# A minibinder at the strand face of the ATP synthase epsilon chain

A phenylalanine on a β-strand of the bacterial ATP synthase epsilon chain lay at the centre of the site covered by this 91-residue minibinder. All structures and outcomes described here were computed with a structural model, and although plausible, they have not been verified by experiment.

Target sequence: MATLPFTLVSPEKVLFDQEVSMVVIPGLEGDIGVLPHHAPLLTLLRPGVVTIYEEEKVLVRIFVDGGFSEVTSERCVALITEGKPLKALDKATLEIEIKNLLEDVADSKTPEERKKANQDLEIARVKLMEIVSHQKRA

Starting binder sequence: MSKERREKFIKILKEIKKALDEDKDEEIKKKAKELVKVASEEYEDAVDRLNRLLALVVEGGVLDEDIKKLAAKFAKIEIDEMLKEAEEEEQ

Folding the sequences together gives this model.
């Protein structure tokens, strides 16, 4: 009774599929700690960090751009559009990306282009906040 | 949203739900695009979430069938929530 299967998938690939001791997922109303035998739960995920534990240690932190999760007593599955290990994100690159996205919002020609650029901008800003939070406070 | 636009929005949502049950990927793709064009601003976030789930269903050639079925389950939940809201607005 020490582990639970956790699967993290996007349309293009499976990003994680292993037994874990605990996973913390970024639910809309706050982080949800999922242990083996957790009560059934369906939830939306906000852009944020999935934290995966092996025993009492963080194995990996994965930034996800939002999504959905089903928790059952036998597994946890997270369905996302994009995800990337937090360590792989680069602060300087994100700052440049945010600048470019602000220009895209200003230069957008259609409501669809503006919405896409604003969505990308929101995610990039959350990524930056999470990098800063975990680098300076850890 | 006008009454006619709302009725079209509701109709398209029901068509996507039926297409999910029948595994009609091309119809899902077509109707998802139509849905974006008719959705009022208040539904834009829900439609975006739905379209992300539909991508898992129709584009996930490498994904296991149980994962695709889970994505379809969430897609139907999103559709039902939007239908509930849109049909209540008819009051």

That phenylalanine, target Phe68, met Arg49 and Leu53 from the binder's third helix and Phe74 and Glu78 from its fourth. Helix 3 also reached a target loop at Pro11 and a target helix at Lys115. Each trial changed the running best, initially the starting binder, and was compared with it.

## Helix 3 and the strand face

Lysine in place of Arg52, in helix 3, left the predicted stability of the complex about the same. The arginine had hydrogen-bonded to the backbone of target Asp65, whereas the lysine rested against target Thr81, suggesting that this bond was dispensable.

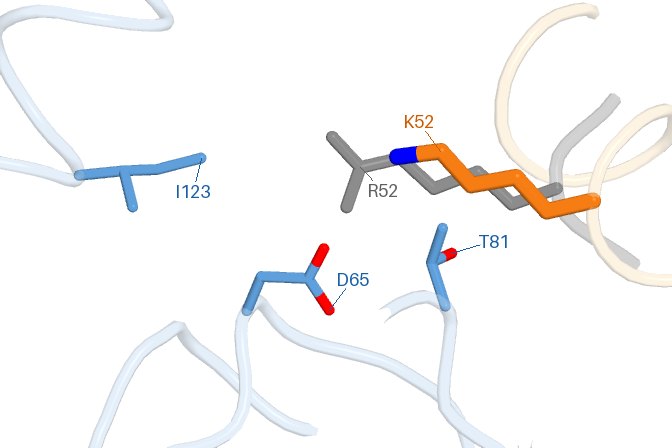
Lysine (orange) in place of Arg52 (gray), with target Asp65, Thr81 and Ile123 in blue. In every panel, a dashed line is a polar contact in that particular model; the text follows the consensus of the predictions, so the two can differ.

Phenylalanine in place of Glu44 also made little predicted difference. The ring kept the contact with target Lys115 and added target Glu112. Elsewhere, gains such as a hydrogen bond from binder Asp45 to target Gln119 may have been offset by lost packing against target Leu44 and Glu70.

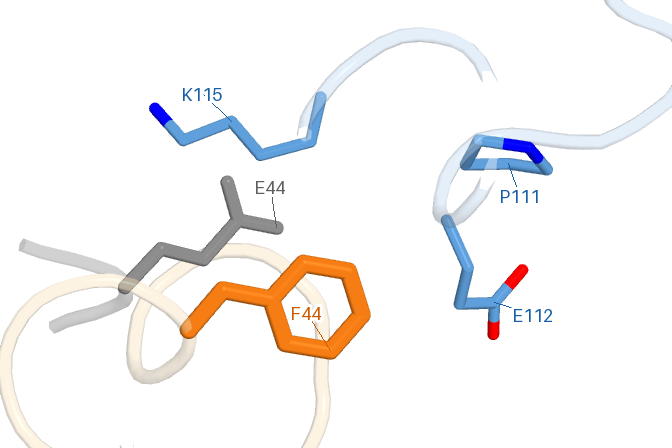
Phenylalanine in place of Glu44, beside target Pro111, Glu112 and Lys115.

Together, isoleucine in place of Leu53, phenylalanine in place of Glu59 and methionine in place of Leu70 were predicted to destabilize the complex greatly. Leu53 had covered target Phe68, Leu70 had lain across target Glu70, Val77 and Leu79, and Glu59 had grazed target Pro11. Reshaping the leucines may have spoiled their fit, but the variant could not be placed reliably.

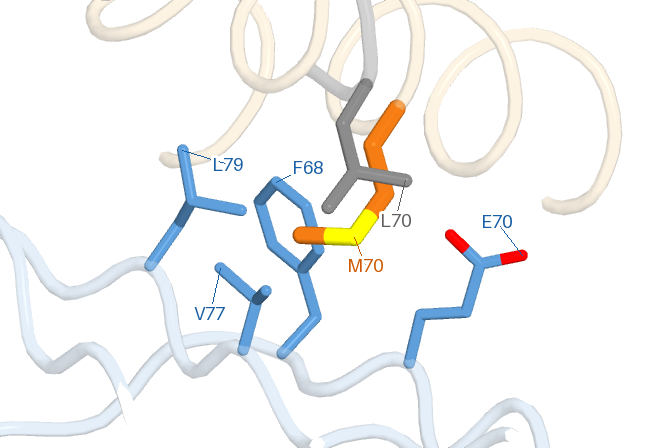
Methionine in place of Leu70, with target Phe68, Glu70, Val77 and Leu79.

## The end of helix 3 and the adjoining loop

Isoleucine in place of Val57 was predicted to stabilize the complex, and this variant replaced the starting binder as the running best. Neither residue touched the target consistently, so the contacts did not explain the gain. The extra carbon may have improved packing within the binder.

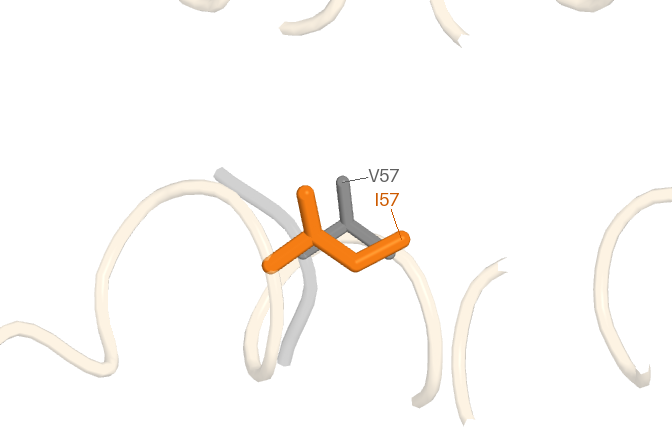
Isoleucine in place of Val57, with no target residue near enough to be drawn.

With glycine in place of Val62, predicted stability hardly moved, and the change was not kept. This loop valine had only brushed target Glu12 and Lys13, so little seemed to be lost when glycine made no lasting contact.

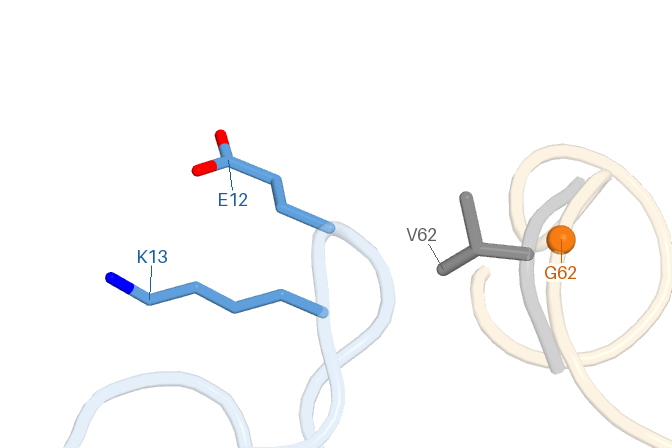
Glycine in place of Val62, near target Glu12 and Lys13.

## Contacts with the target helix and the Pro11 loop

A trial combining phenylalanine in place of Glu44, lysine in place of Arg52 and alanine in place of Leu53 was predicted to be about neutral and was not carried forward. Phe44 spread over target Pro111, Glu112 and Lys115, while Ala53 still reached target Phe68. The added packing may have balanced the loss of the salt bridges that Glu44 and Arg52 made with target Lys115 and Asp65 in the running best.

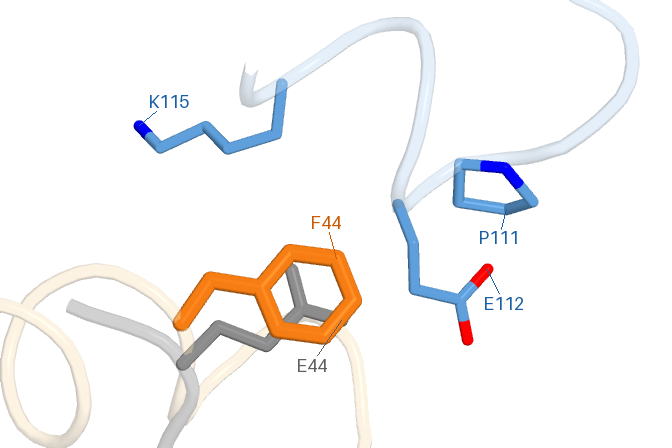
Phenylalanine in place of Glu44, with target Pro111, Glu112 and Lys115.

Strong destabilization was predicted for arginine in place of Glu44, alanine in place of Asp66 and valine in place of Ile77. Arginine put a positive charge where glutamate had paired with target Lys115, while Asp66 and Ile77 had only skimmed target Arg75 and Leu42. Repulsion was a possible cause, but the changes were not separated and no dependable bound structure emerged.

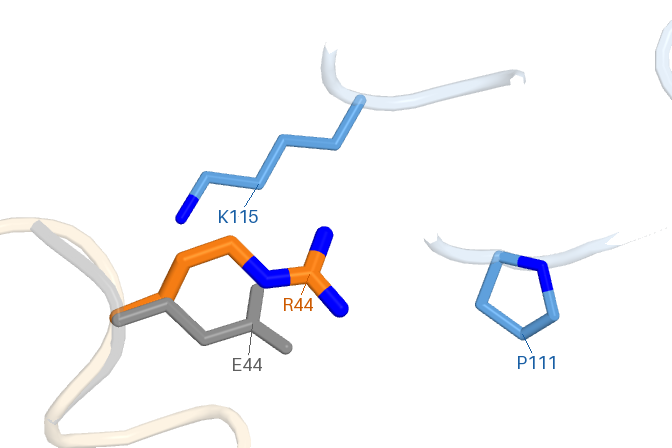
Arginine in place of Glu44, overlaid on the earlier design's pose near target Pro111 and Lys115.

Valine in place of Gly60 was by itself predicted to destabilize the complex severely. The glycine sat in the loop after helix 3, just touching target Pro11, and the variant had no clear position on the target. A branched side chain may have lacked room there, or resisted a backbone turn that glycine allowed.

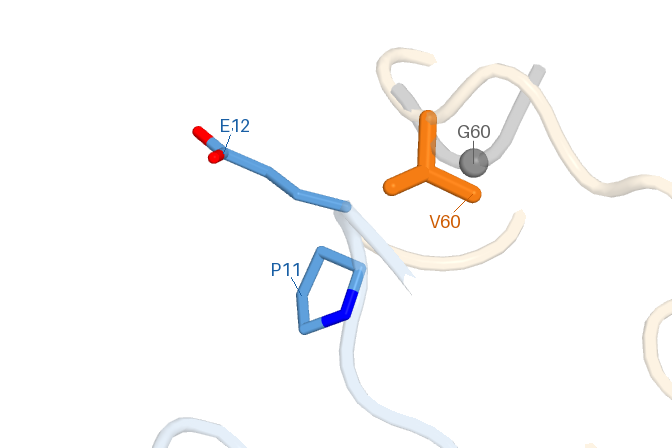
Valine in place of Gly60, next to target Pro11 and Glu12.

Phenylalanine in place of Glu44, now tried alone on the Ile57 design, again left predicted stability essentially unchanged. The ring lay against target Lys115 without the former salt bridge, which suggested that the charge pair was not essential. The running best kept its glutamate.

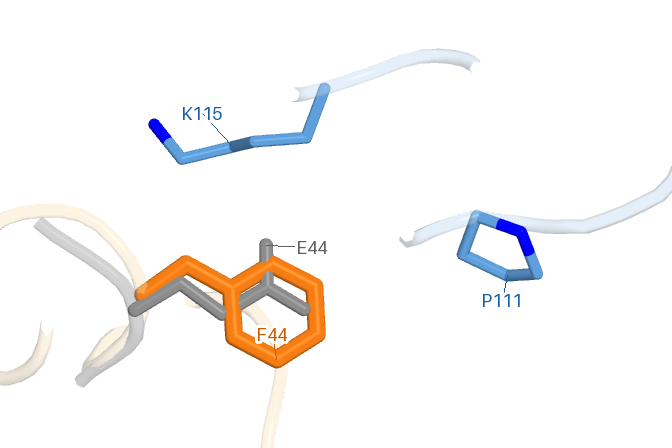
Phenylalanine in place of Glu44, alongside target Pro111 and Lys115.

## Around target Phe68

Phenylalanine in place of Asp48, tyrosine in place of Ala55 and leucine in place of Phe74 were jointly predicted to destabilize the complex sharply. Position 48 lost its hydrogen bond to target Gln119, while Tyr55 stayed on target Pro11. Leu74 retained target Leu42 and Phe68 but no longer reached Ser69, Glu70 or Leu79. Its smaller footprint plausibly contributed to the loss.

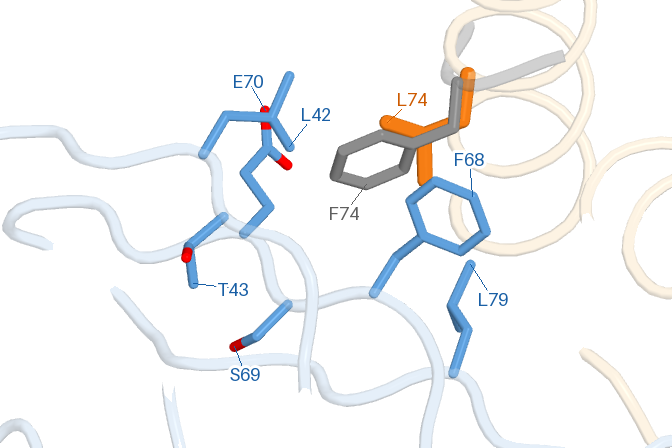
Leucine in place of Phe74, among target Leu42, Phe68, Ser69, Glu70 and Leu79.

The complex was predicted to be far less stable with methionine in place of Arg49, glutamine in place of Glu59 and isoleucine in place of Glu78. Arg49 had lain against target Leu44 and Phe68, and Glu78 against Phe68, a reminder that long charged side chains can also supply packing. That packing may have been disturbed, although the variant's placement was too uncertain to tell.

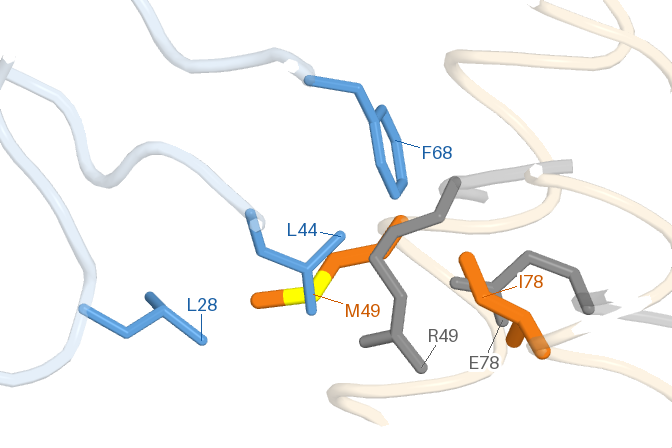
Methionine in place of Arg49 and isoleucine in place of Glu78, with target Leu28, Leu44 and Phe68.

Aspartate in place of Glu78, with no other change, was predicted to destabilize the complex greatly, and no trustworthy arrangement of the two chains was found. Aspartate kept the charge but was one methylene shorter. Reach toward target Phe68, or glutamate's greater preference for a helix, may therefore have mattered.

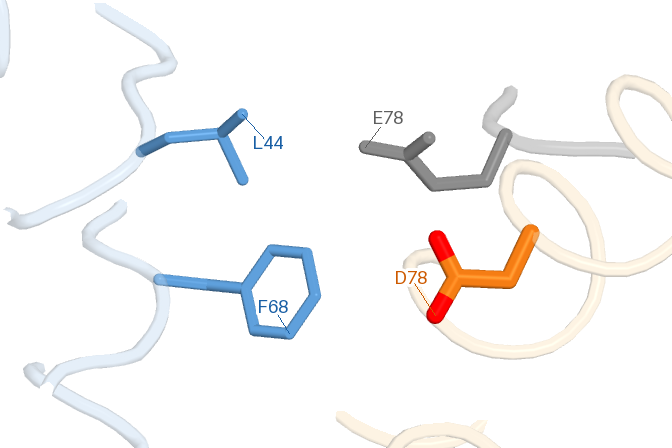
Aspartate in place of Glu78, near target Leu44 and Phe68.

## Across helices 3 and 4

Phenylalanine in place of Glu44, phenylalanine in place of Leu56 and serine in place of Asp66 were predicted to stabilize the complex, and all three joined Ile57 in the running best. Phe56 kept the leucine's contacts with target Ser10, Pro11 and Leu79 and added Val9. Phe44 covered target Pro111, Glu112 and Lys115, while position 66 remained marginal to target Arg75.

Nearby, binder Leu63 gained target Pro11 and binder Ile67 shifted from target Val77 to Val9, although Phe74 lost target Leu79 and Glu59 approached the like charge of target Glu12. Because Phe44 alone had been neutral, fuller hydrophobic packing around Phe56 was a reasonable explanation, but no trial isolated it.

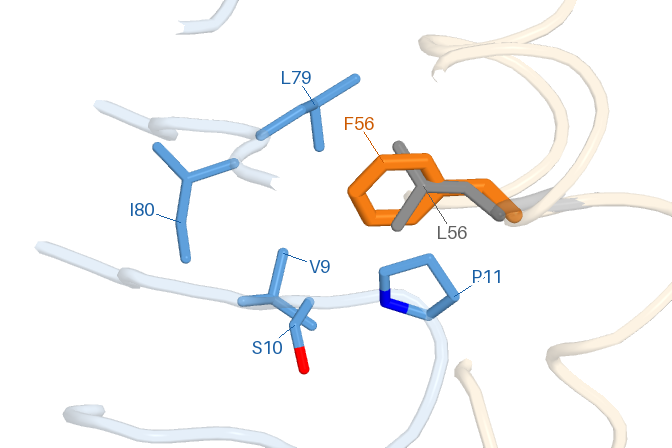
Phenylalanine in place of Leu56, with target Val9, Ser10, Pro11, Leu79 and Ile80.

A large destabilization was predicted for tryptophan in place of Asp45, tryptophan in place of Ile67 and methionine in place of Phe74. Position 45 exchanged a salt bridge to target Lys115 for packing against Gln119 and Glu122 and a hydrogen bond to the latter. Position 67 moved from target Val9 to Thr7 and Val77, and Met74 lost target Ser69. The new contacts apparently did not make up for those given up.

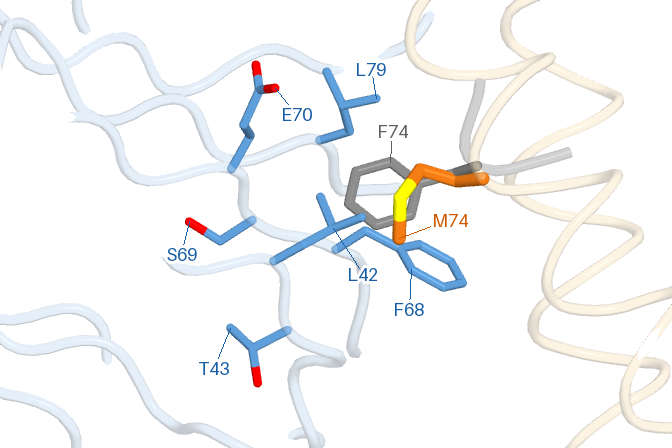
Methionine in place of Phe74, facing target Leu42, Phe68, Ser69 and Glu70.

Tyrosine in place of Glu41 had no appreciable effect on predicted stability and was not retained. It turned a glancing contact with target Pro111 into fuller packing, but an added ring on this target helix seemed to count for little, as at binder position 44.

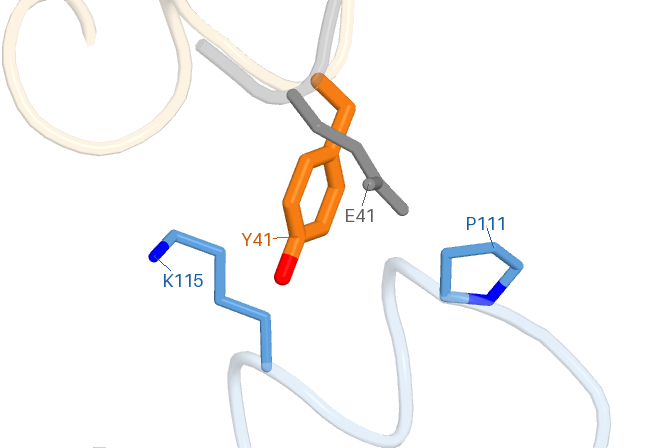
Tyrosine in place of Glu41, beside target Pro111 and Lys115.

Isoleucine in place of Phe56, methionine in place of Gly60 and phenylalanine in place of Ile77 were predicted to destabilize the complex heavily, leaving the binder's position unresolved. The changes removed the ring that lay over target Val9, Ser10, Pro11 and Leu79, and added bulk near target Pro11 and Leu42. Losing Gly60 might have been enough, given the earlier result with valine.

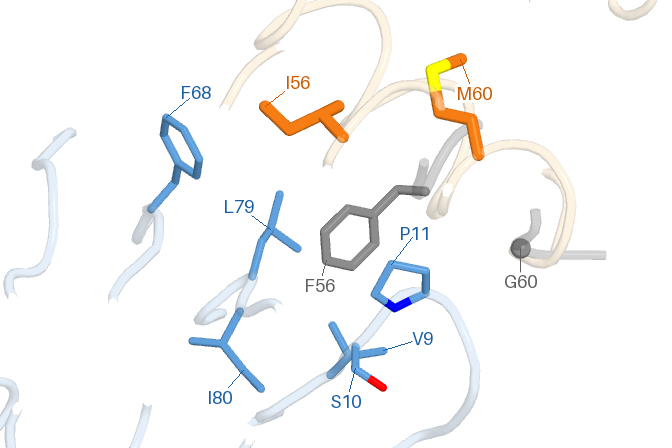
Isoleucine in place of Phe56 and methionine in place of Gly60, overlaid on the earlier design's pose with target Val9, Ser10, Pro11 and Leu79.

With glutamate in place of Asp45, tyrosine in place of Phe74 and lysine in place of Ile77, the prediction was a much less stable complex. Glu45 lost the salt bridge to target Lys115, and Lys77, like the isoleucine, scarcely met target Leu42. Tyr74 touched target Leu42 and Glu70 but left Phe68 and Ser69, perhaps because its hydroxyl needed more polar surroundings.

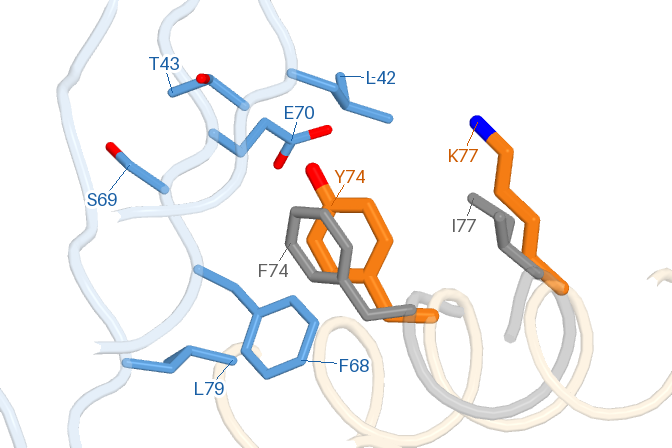
Tyrosine in place of Phe74 and lysine in place of Ile77, with target Leu42, Phe68, Ser69 and Glu70.

## The whole interface

The best design overall carried Phe44, Phe56, Ile57 and Ser66. Its interface was modelled with confidence, and its complex was predicted to be far more stable than that of the starting binder.

Final binder sequence: MSKERREKFIKILKEIKKALDEDKDEEIKKKAKELVKVASEEYFDAVDRLNRLLAFIVEGGVLDESIKKLAAKFAKIEIDEMLKEAEEEEQ

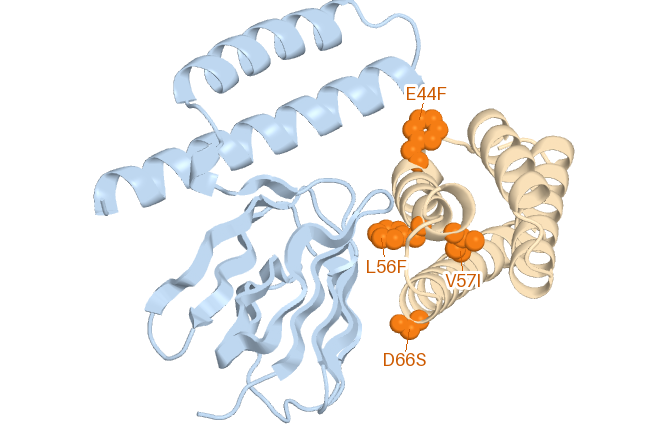
The final complex, with the target in pale blue, the binder in pale orange and the side chains that differ from the start as orange spheres.

The predictions favored a closely fitted hydrophobic face on the target's strands and Pro11 loop. Binder Phe74 covered target Leu42 and Phe68, Leu70 covered target Val77 and Leu79, and aromatic Phe56 joined aliphatic Leu63 and Ile67 around target Val9. Leu53 and the long side chains of Arg49 and Glu78 completed the packing on target Phe68. Around this face, binder Asp45, Arg52 and Lys73 paired with the opposite charges of target Lys115, Asp65 and Glu70. The predictions also favored isoleucine at binder position 57 and glycine at 60, despite little or no target contact.

The clearest changes to avoid were valine at binder position 60 and the shorter aspartate at 78, each predicted to be strongly destabilizing alone. Every replacement of Phe74, and arginine at 44, also fared badly, though only in combination with other changes. Positions 41, 52 and 62 tolerated the changes tried, and an extra aromatic ring against the target helix brought no predicted gain on its own.